# Substitutions in a minibinder against a polymerase nucleotidyl transferase domain-containing protein

The target was a polymerase nucleotidyl transferase domain-containing protein from the Patescibacteria group.

Target sequence: MAAKIHLDQALLSQVRHYQENLTNAGIKARLIIFGSQAKKKAKPWSDIDVCVVSDIFGKNRHTERVRLMRLTDEISLDIEPHPYHPKDLADKWDPLAQEIRKYGVAWREAAP

Starting binder sequence: SEKEKMEKIIKQVIEELKKNGKESYSVEVDKNDPGDPEFGDYDFVVKVEKADLSFEEKREIKERIIEKLEENGFDNFWIAVEALQ

The two are predicted to dock like this:
């Protein structure tokens, strides 16, 4: 089967913008995209799920998520952030962590 | 060991992808490195010698690896696919 690589430059640009917002807010993080929803138009609120991995998370997921959501205000794509401490991604009892570990793809900003 | 079996399967998938891809590239499979600040939590880091490896290419390689591991009875692993620096 021929590779069906469908790159959405708008998607990549918006994720890069989000990473810049995180950096400017003092959040050192790795981003992992769990990718199938990036191609769906299922619902107006359906988004690109972005796992935000940082040592500063893992204490209060609600507060951490609110902080991360505030950093999406300027982004035209609907990014849904999920804060994780690295050790919490290894939790076998967390179904979302299981999905991220299995299907997530690390987004890594490379110098152009 | 269980990780050794998974590593063998991953290498098989990579060799199949090299054969089918028409391009020549080197692929390195690393096991988890606890001292690595970026990838210390991954079971395997698959490094692909291609300078402009796209997100979609990483996703396709990862999906193929997952499929093969699941066919062989593994269901709990964490794999990263990255460009070899």
């Amino acid at each position: 089967m021929a590779a069906k690589i469908h790159l959405d430059q708008a998607l990549l640009s918006q994720v890069r913008h989000y990473q810049e917002n995180l950096t400017n807010a003092g959040i050192k993080a790795r981003l992992i995209i769990f990718g199938s929803q990036a191609k769906k138009k299922a619902k107006p609120w359906s988004d690109i799920d972005v796992c935000v991995v940082s040592d500063i998370f893992g204490k209060n997921r609600h507060t951490e998520r609110v902080r991360l959501m505030r950093l999406t205000d300027e982004i035209s794509l609907d990014i849904e952030p999920h804060p994780y401490h690295p050790k919490d991604l290894a939790d076998k009892w967390d179904p979302l962590a299981q999905e991220i570990r299995k299907y997530g793809v690390a987004w890594r900003e490379a110098a152009p | 060991s269980e990780k050794e079996k998974m590593e063998k399967i991953i290498k098989q998938v990579i060799e199949e992808l090299k054969k089918n891809g028409k391009e020549s590239y080197s692929v390195e499979v690393d096991k988890n490195d606890p001292g690595d600040p970026e990838f210390g939590d991954y079971d395997f880091v698959v490094k692909v010698e291609k300078a402009d490896l796209s997100f979609e290419e990483k996703r396709e390689i990862k999906e193929r690896i997952i499929e093969k591991l699941e066919e062989n009875g593994f269901d709990n692993f964490w794999i990263a696919v990255e460009a070899l620096q």

All structures and binding effects described here were predicted by computation, and none was measured.

## The binder's second helix and the target's Val105

The first candidate changed binder phenylalanine 55 to leucine and was superior by the score. In the binder's second helix, Phe55 had rested against target Ile33 and Val105; leucine kept Val105 and exchanged Ile33 for Leu12. Binder Lys62 also gained a hydrogen bond to the backbone of target Arg101. The smaller, still nonpolar side chain may have let the helix settle differently. This candidate became the parent sequence.

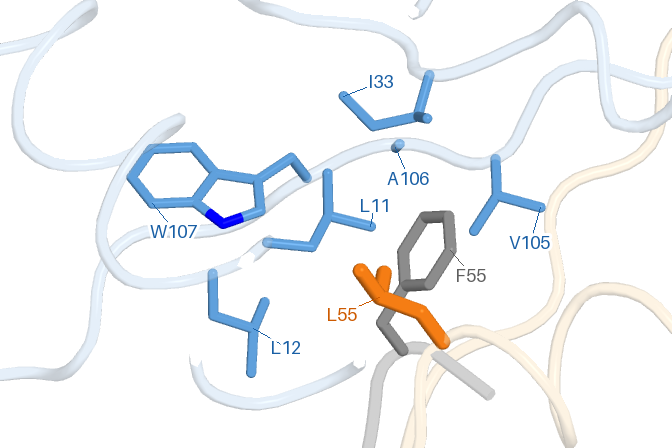
Phenylalanine 55 to leucine near target Leu12, Ile33 and Val105, with the old side chain gray, the new one orange and target residues blue. In every panel, a dashed line is a polar contact in that particular model; the description keeps to bonds found in a majority of the models.

Changing glutamate 56 to glutamine, arginine 59 to lysine and glutamate 70 to valine gave a far inferior candidate. In the parent sequence, these helix residues had met target Lys4, Val105 and Lys102, respectively. Valine could not reproduce the salt bridge to Lys102, but no reliable binding arrangement was predicted, and the three effects could not be separated.

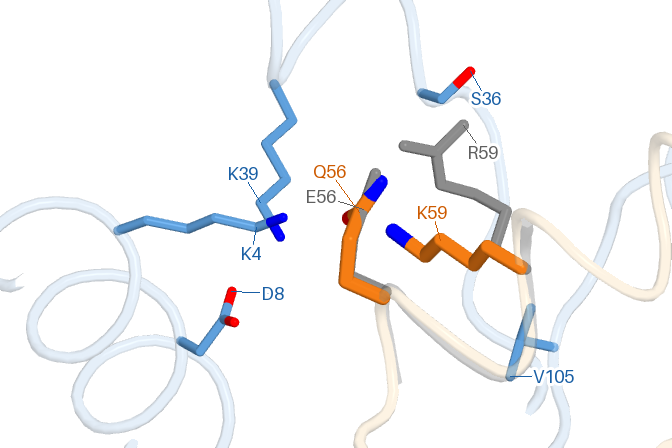
Arginine 59 to lysine and glutamate 56 to glutamine, overlaid on the parent's pose near target Lys4, Asp8 and Val105.

A candidate combining tyrosine 42 to isoleucine, glutamate 56 to tyrosine and lysine 62 to tyrosine also scored far below the parent sequence. Its placement was uncertain. Binder Tyr42, in a loop, had only grazed the target, and Glu56 had lain against target Lys4, whereas Lys62 had hydrogen-bonded to the backbone of target Arg101 and Gly104. A rigid phenol is a poor mimic of a flexible amine, making position 62 a plausible but unproven cause.

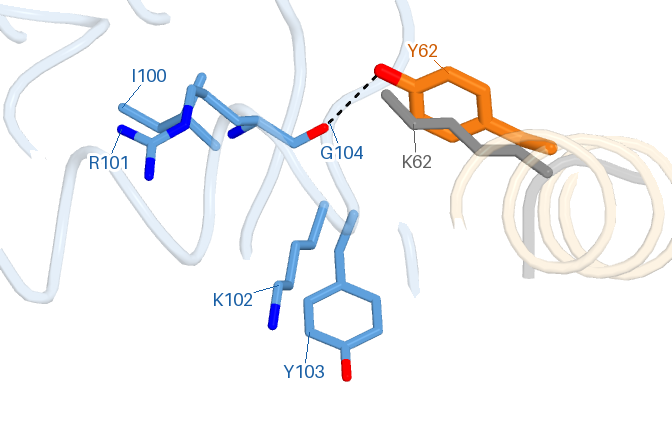
Lysine 62 to tyrosine beside target residues Ile100 to Gly104.

## The loop facing Arg30 and the helix facing Lys102

Substitution of binder glutamate 38 to leucine was inferior by the score. This loop residue had formed a salt bridge with target Arg108 and a backbone hydrogen bond to target Arg30. Leucine removed the negative charge, which may have cost this parent sequence a useful anchor, although the model was too uncertain to show new contacts.

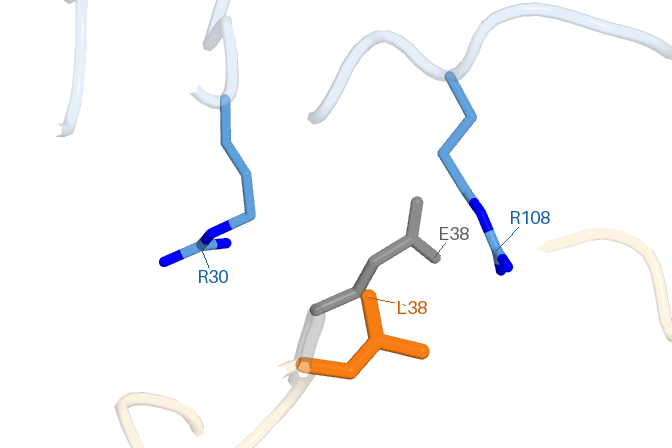
Glutamate 38 to leucine near target Arg30 and Arg108.

Arginine 59 to histidine, glutamate 63 to aspartate and phenylalanine 77 to methionine together yielded an inferior score. Binder Arg59 had leaned on target Val105, while Glu63 had only brushed target Tyr103 and Phe77 had lacked a consistent partner. Histidine is shorter than arginine and usually neutral, so position 59 was a reasonable suspect, but no dependable complex emerged to test this.

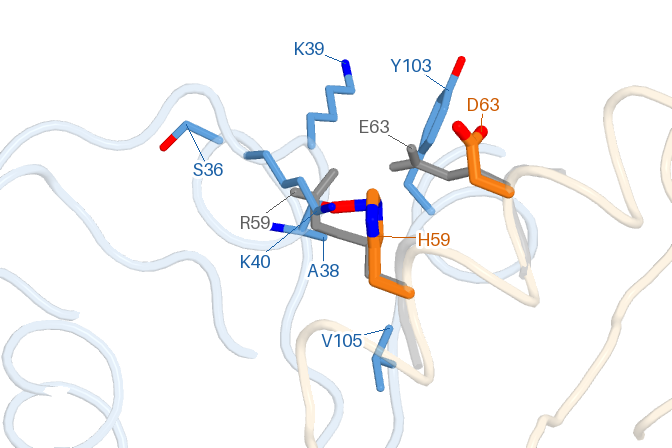
Arginine 59 to histidine and glutamate 63 to aspartate near target Lys39, Tyr103 and Val105.

The score again favored the parent sequence over a candidate with glutamate 60 to methionine, glutamate 63 to arginine and glutamate 70 to aspartate. The first two positions had made only glancing contact, with target Lys4 and Tyr103, while Glu70 had paired with target Lys102. Aspartate's shorter reach, or the loss of two negative charges near a lysine-rich surface, could have contributed. The binder's position was unresolved.

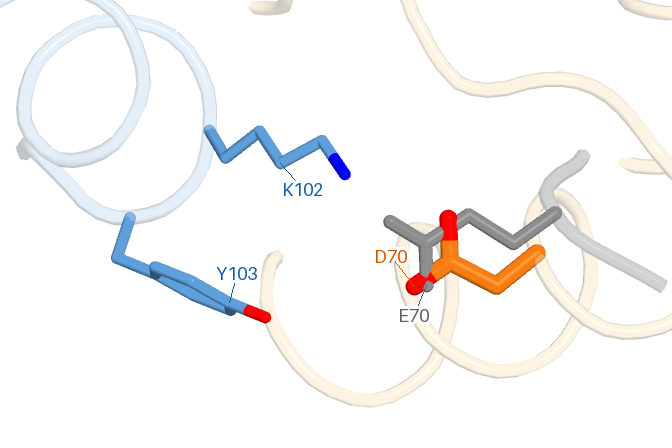
Glutamate 70 to aspartate near target Lys102 and Tyr103.

With phenylalanine 39 to leucine, tyrosine 42 to tryptophan and leucine 55 to glutamate, the next candidate was far inferior. It could not be placed with confidence. The two loop aromatics had touched the target only lightly, but binder Leu55 had sat against target Leu12 and Val105. Putting a carboxylate on that nonpolar patch was probably costly, though the loop substitutions may have added to the loss.

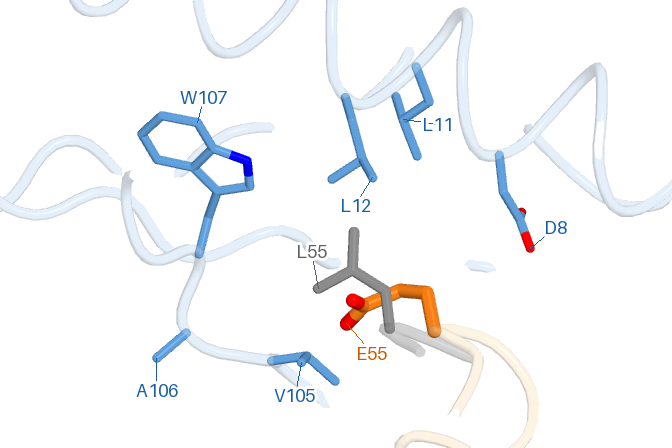
Leucine 55 to glutamate, overlaid on the parent's pose near target Asp8, Leu12 and Val105.

Binder aspartate 41 to proline proved inferior by the score. Asp41 had made a salt bridge from the loop to target Arg30. Proline both removes the charge and restricts the backbone, and either could explain why the candidate had no well-defined placement.

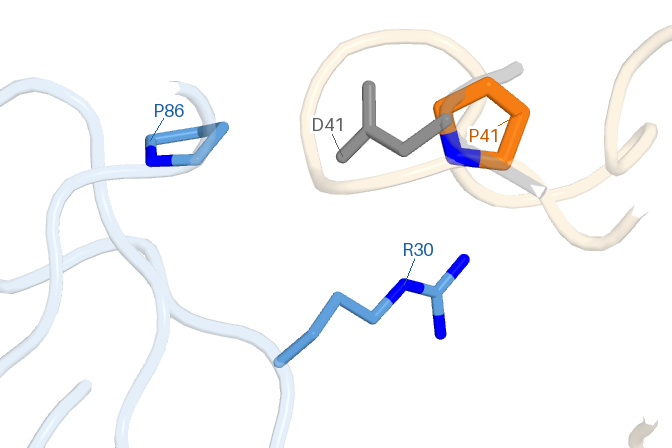
Aspartate 41 to proline near target Arg30 and Pro86.

## The length of the second helix and the adjoining strand

Glutamate 56 to arginine left the score essentially unchanged. Arginine kept the contact with target Lys4 and reached target Lys40, while binder Arg59 picked up target Lys39. That a charge reversal mattered so little suggested a peripheral, solvent-exposed position. The parent sequence was retained.

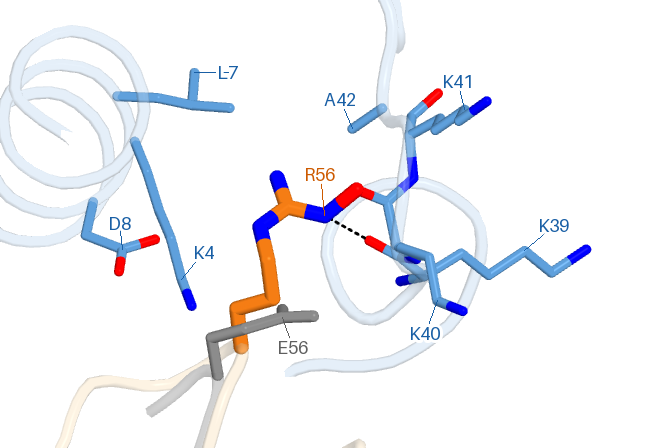
Glutamate 56 to arginine near target Lys4, Asp8, Lys39 and Lys40.

A candidate carrying leucine 55 to phenylalanine, glutamate 63 to aspartate and isoleucine 66 to valine was superior by the score and became the parent sequence. The restored phenylalanine spanned target Leu12, Ile33 and Val105, adding Ile33 to leucine's contacts. Position 66 moved from target Lys102 to Tyr103, and Asp63 had no lasting contact. Since leucine had earlier outscored phenylalanine, the preference at position 55 may have depended on the rest of the helix, or the other substitutions may have supplied the gain.

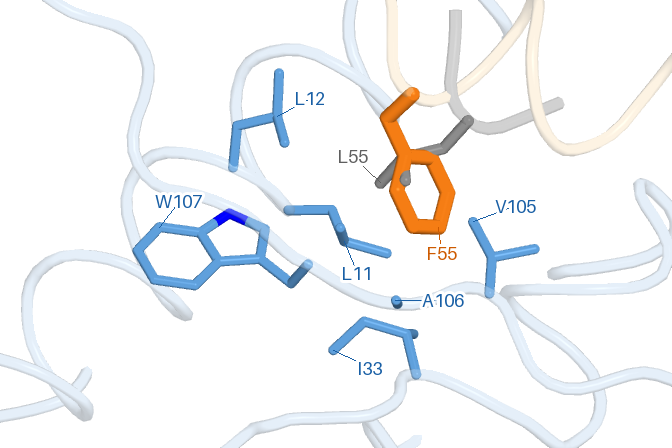
Leucine 55 to phenylalanine near target Leu12, Ile33 and Val105.

Glutamate 38 to leucine, isoleucine 79 to methionine and alanine 83 to proline jointly produced a superior score, and all three were carried forward. Binder Leu38 gave up the salt bridge to target Arg108 but still packed against Arg30 and kept its backbone hydrogen bond there. In the binder's third strand, where neither old residue had made regular contact, Met79 formed a backbone-to-backbone hydrogen bond with target Arg101 and Pro83 skimmed Arg108.

Elsewhere, binder Lys62 gained a hydrogen bond to the backbone of target Lys102 and a contact with Tyr103, and Phe55 traded target Leu12 for Leu11. Leucine 38 had been inferior alone in an earlier parent sequence, so the new contacts may have compensated for its missing charge.

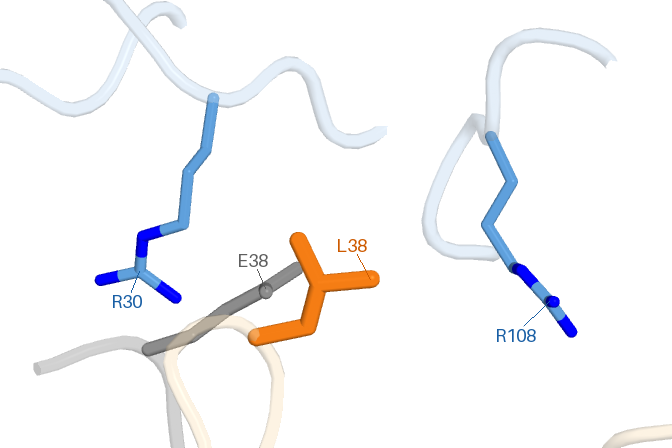
Glutamate 38 to leucine beside target Arg30 and Arg108.

The combination of aspartate 41 to isoleucine, lysine 62 to methionine and glutamate 70 to proline was far inferior by the score. No credible docking was obtained. Binder Asp41 had by then been only marginally in contact, but methionine could not replace the hydrogen bonds from Lys62 to the backbone of target Lys102 and Gly104. Proline removed the salt bridge to Lys102 and probably distorted the helix as well.

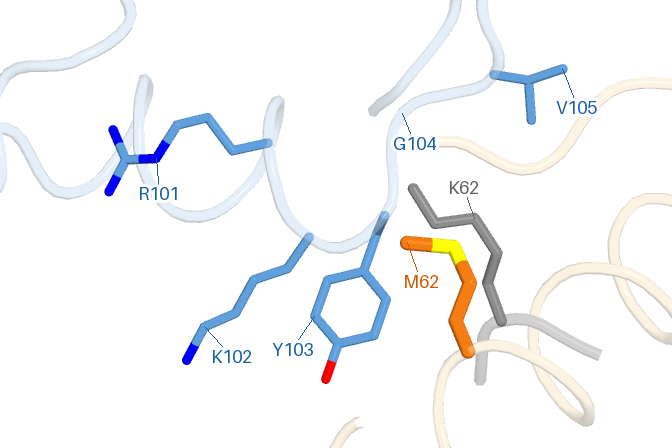
Lysine 62 to methionine beside target residues Arg101 to Val105.

On its own, phenylalanine 55 to aspartate gave a far inferior score. The ring had covered target Leu11, Ile33 and Val105, with its backbone hydrogen-bonded to target Asp8. Aspartate offered little nonpolar surface and brought a negative charge near Asp8. Although its placement was unresolved, the result agreed with the earlier glutamate candidate in suggesting that this site needed a hydrophobic residue.

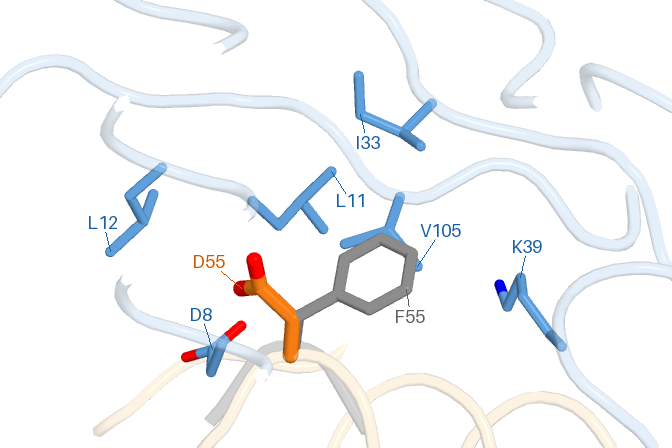
Phenylalanine 55 to aspartate, overlaid on the parent's pose near target Asp8, Leu11, Ile33 and Val105.

The candidate with valine 66 to glutamine was likewise far inferior. Valine had contacted target Lys102 and Tyr103, whereas glutamine kept only Lys102. Binder Lys62 lost its hydrogen bond to the Lys102 backbone, and binder Phe77 lost its contact with the same residue. A branched nonpolar side chain, such as valine or the original isoleucine, apparently seated this part of the helix better than a longer polar one.

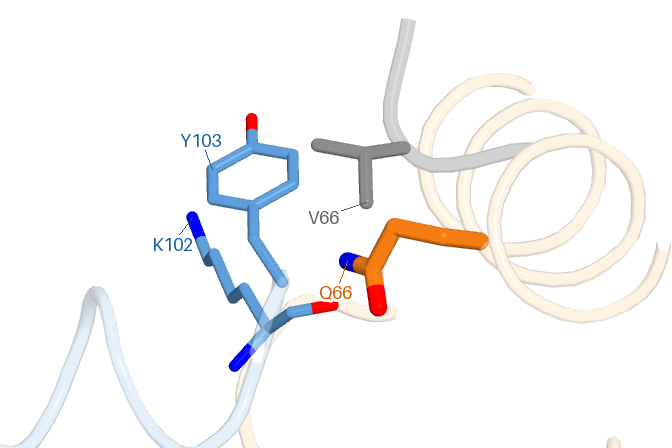
Valine 66 to glutamine near target Lys102 and Tyr103.

## The surfaces around Leu89, Ile32 and Asp8

Tryptophan 78 to phenylalanine scored about level with the parent sequence and was not kept. From the binder's third strand, the smaller ring retained target Leu89 and Arg101 and added Ile32. Binder Asp41 gained a salt bridge to target Arg30 as Leu38 lost its packing there. Either aromatic residue seemed adequate.

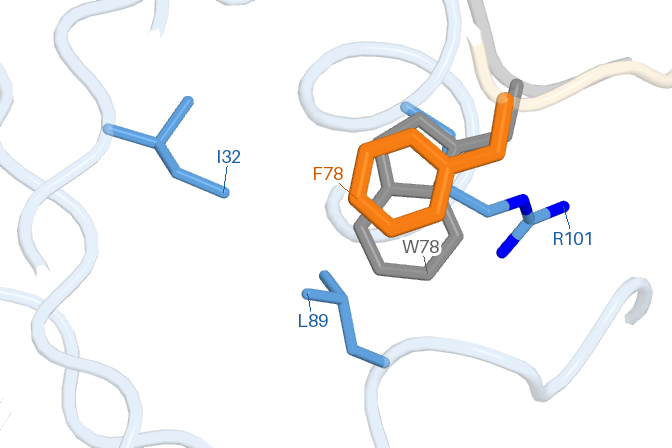
Tryptophan 78 to phenylalanine near target Ile32, Leu89 and Arg101.

By the score, arginine 59 to glutamate was far inferior. Arginine had lain against target Val105, and the glutamate candidate had no trustworthy placement. That one contact did not fully explain so large a loss, though shortening the side chain and reversing its charge near target Asp8 may both have mattered. The earlier lysine and histidine candidates had also been inferior, but each carried other substitutions.

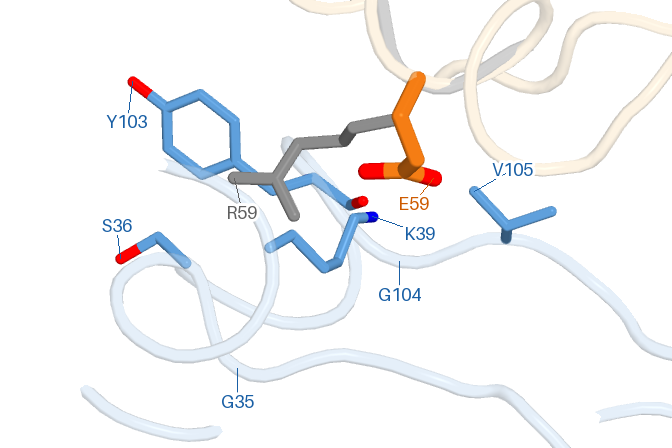
Arginine 59 to glutamate, overlaid on the parent's pose near target Ser36, Lys39 and Val105.

Tyrosine 42 to alanine was superior by the score and gave a new parent sequence. The tyrosine had only skirted target Ile32 and Ala106, and alanine made no persistent contact, but the binder shifted on the target. Binder Leu38 reached target Val53, and Trp78 reached target Ala90. In exchange, Phe55 left target Leu11, Val66 left target Lys102, and binder Glu82 lost a salt bridge to target Arg108. Removing a bulky, little-used ring may have let the loop settle more favorably, consistent with the inferior candidates that included isoleucine or tryptophan here.

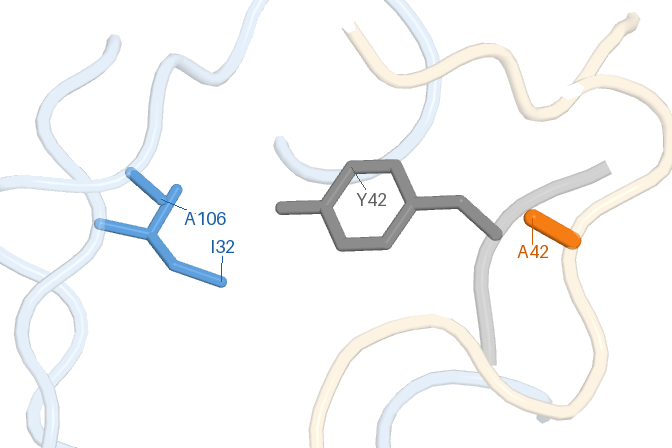
Tyrosine 42 to alanine near target Ile32 and Ala106.

Glutamate 56 to tyrosine made no appreciable difference to the score and was not adopted. Glutamate had sat near the like-charged target Asp8, whereas tyrosine lay against Lys4 and Asp8. Relieving that repulsion brought no evident benefit, again suggesting a tolerant position.

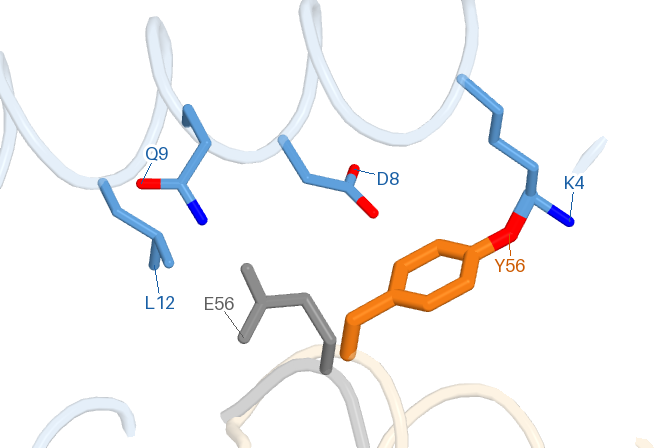
Glutamate 56 to tyrosine near target Lys4 and Asp8.

## The resulting interface and the target's preferences

The best design was the candidate that introduced alanine 42. It also carried Leu38, Asp63, Val66, Met79 and Pro83, with phenylalanine restored at position 55. It was far superior to the starting sequence by the score, and its interface was predicted with confidence.

Final binder sequence: SEKEKMEKIIKQVIEELKKNGKESYSVEVDKNDPGDPLFGDADFVVKVEKADLSFEEKREIKDRIVEKLEENGFDNFWMAVEPLQ

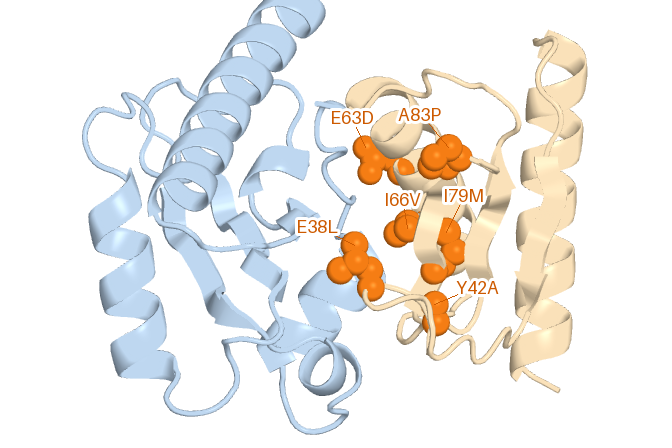
The final complex, with the target pale blue, the binder pale orange and side chains that differ from the start as orange spheres.

The predictions favored a helix laid along target residues 101 to 105 and held by two nonpolar contacts. Binder position 55 needed a sizeable hydrophobic residue, with phenylalanine covering target Leu12, Ile33, Val105 and Trp107 in the final model. Position 66 suited a branched nonpolar residue against target Tyr103.

The predictions also favored keeping the helix's long charged residues. Binder Arg59 lay on target Val105 and paired with Asp8, Lys62 hydrogen-bonded to the backbone of target Arg101, Lys102 and Gly104, and Glu70 engaged target Lys102 and Tyr103. The evidence for Lys62 and Glu70 was less direct, because they were changed only in combinations.

Outside the helix, the models favored an aromatic residue at binder position 78 against target Leu89 and Arg101, and a small one at position 42. Leu38 fitted against target Arg30, Ile32 and Val53, but was favorable only alongside other substitutions. Position 56 accepted acidic, basic and aromatic side chains. The choices predicted to weaken binding, and so best avoided, were an acidic residue at 55 or 59, glutamine at 66 and proline at 41.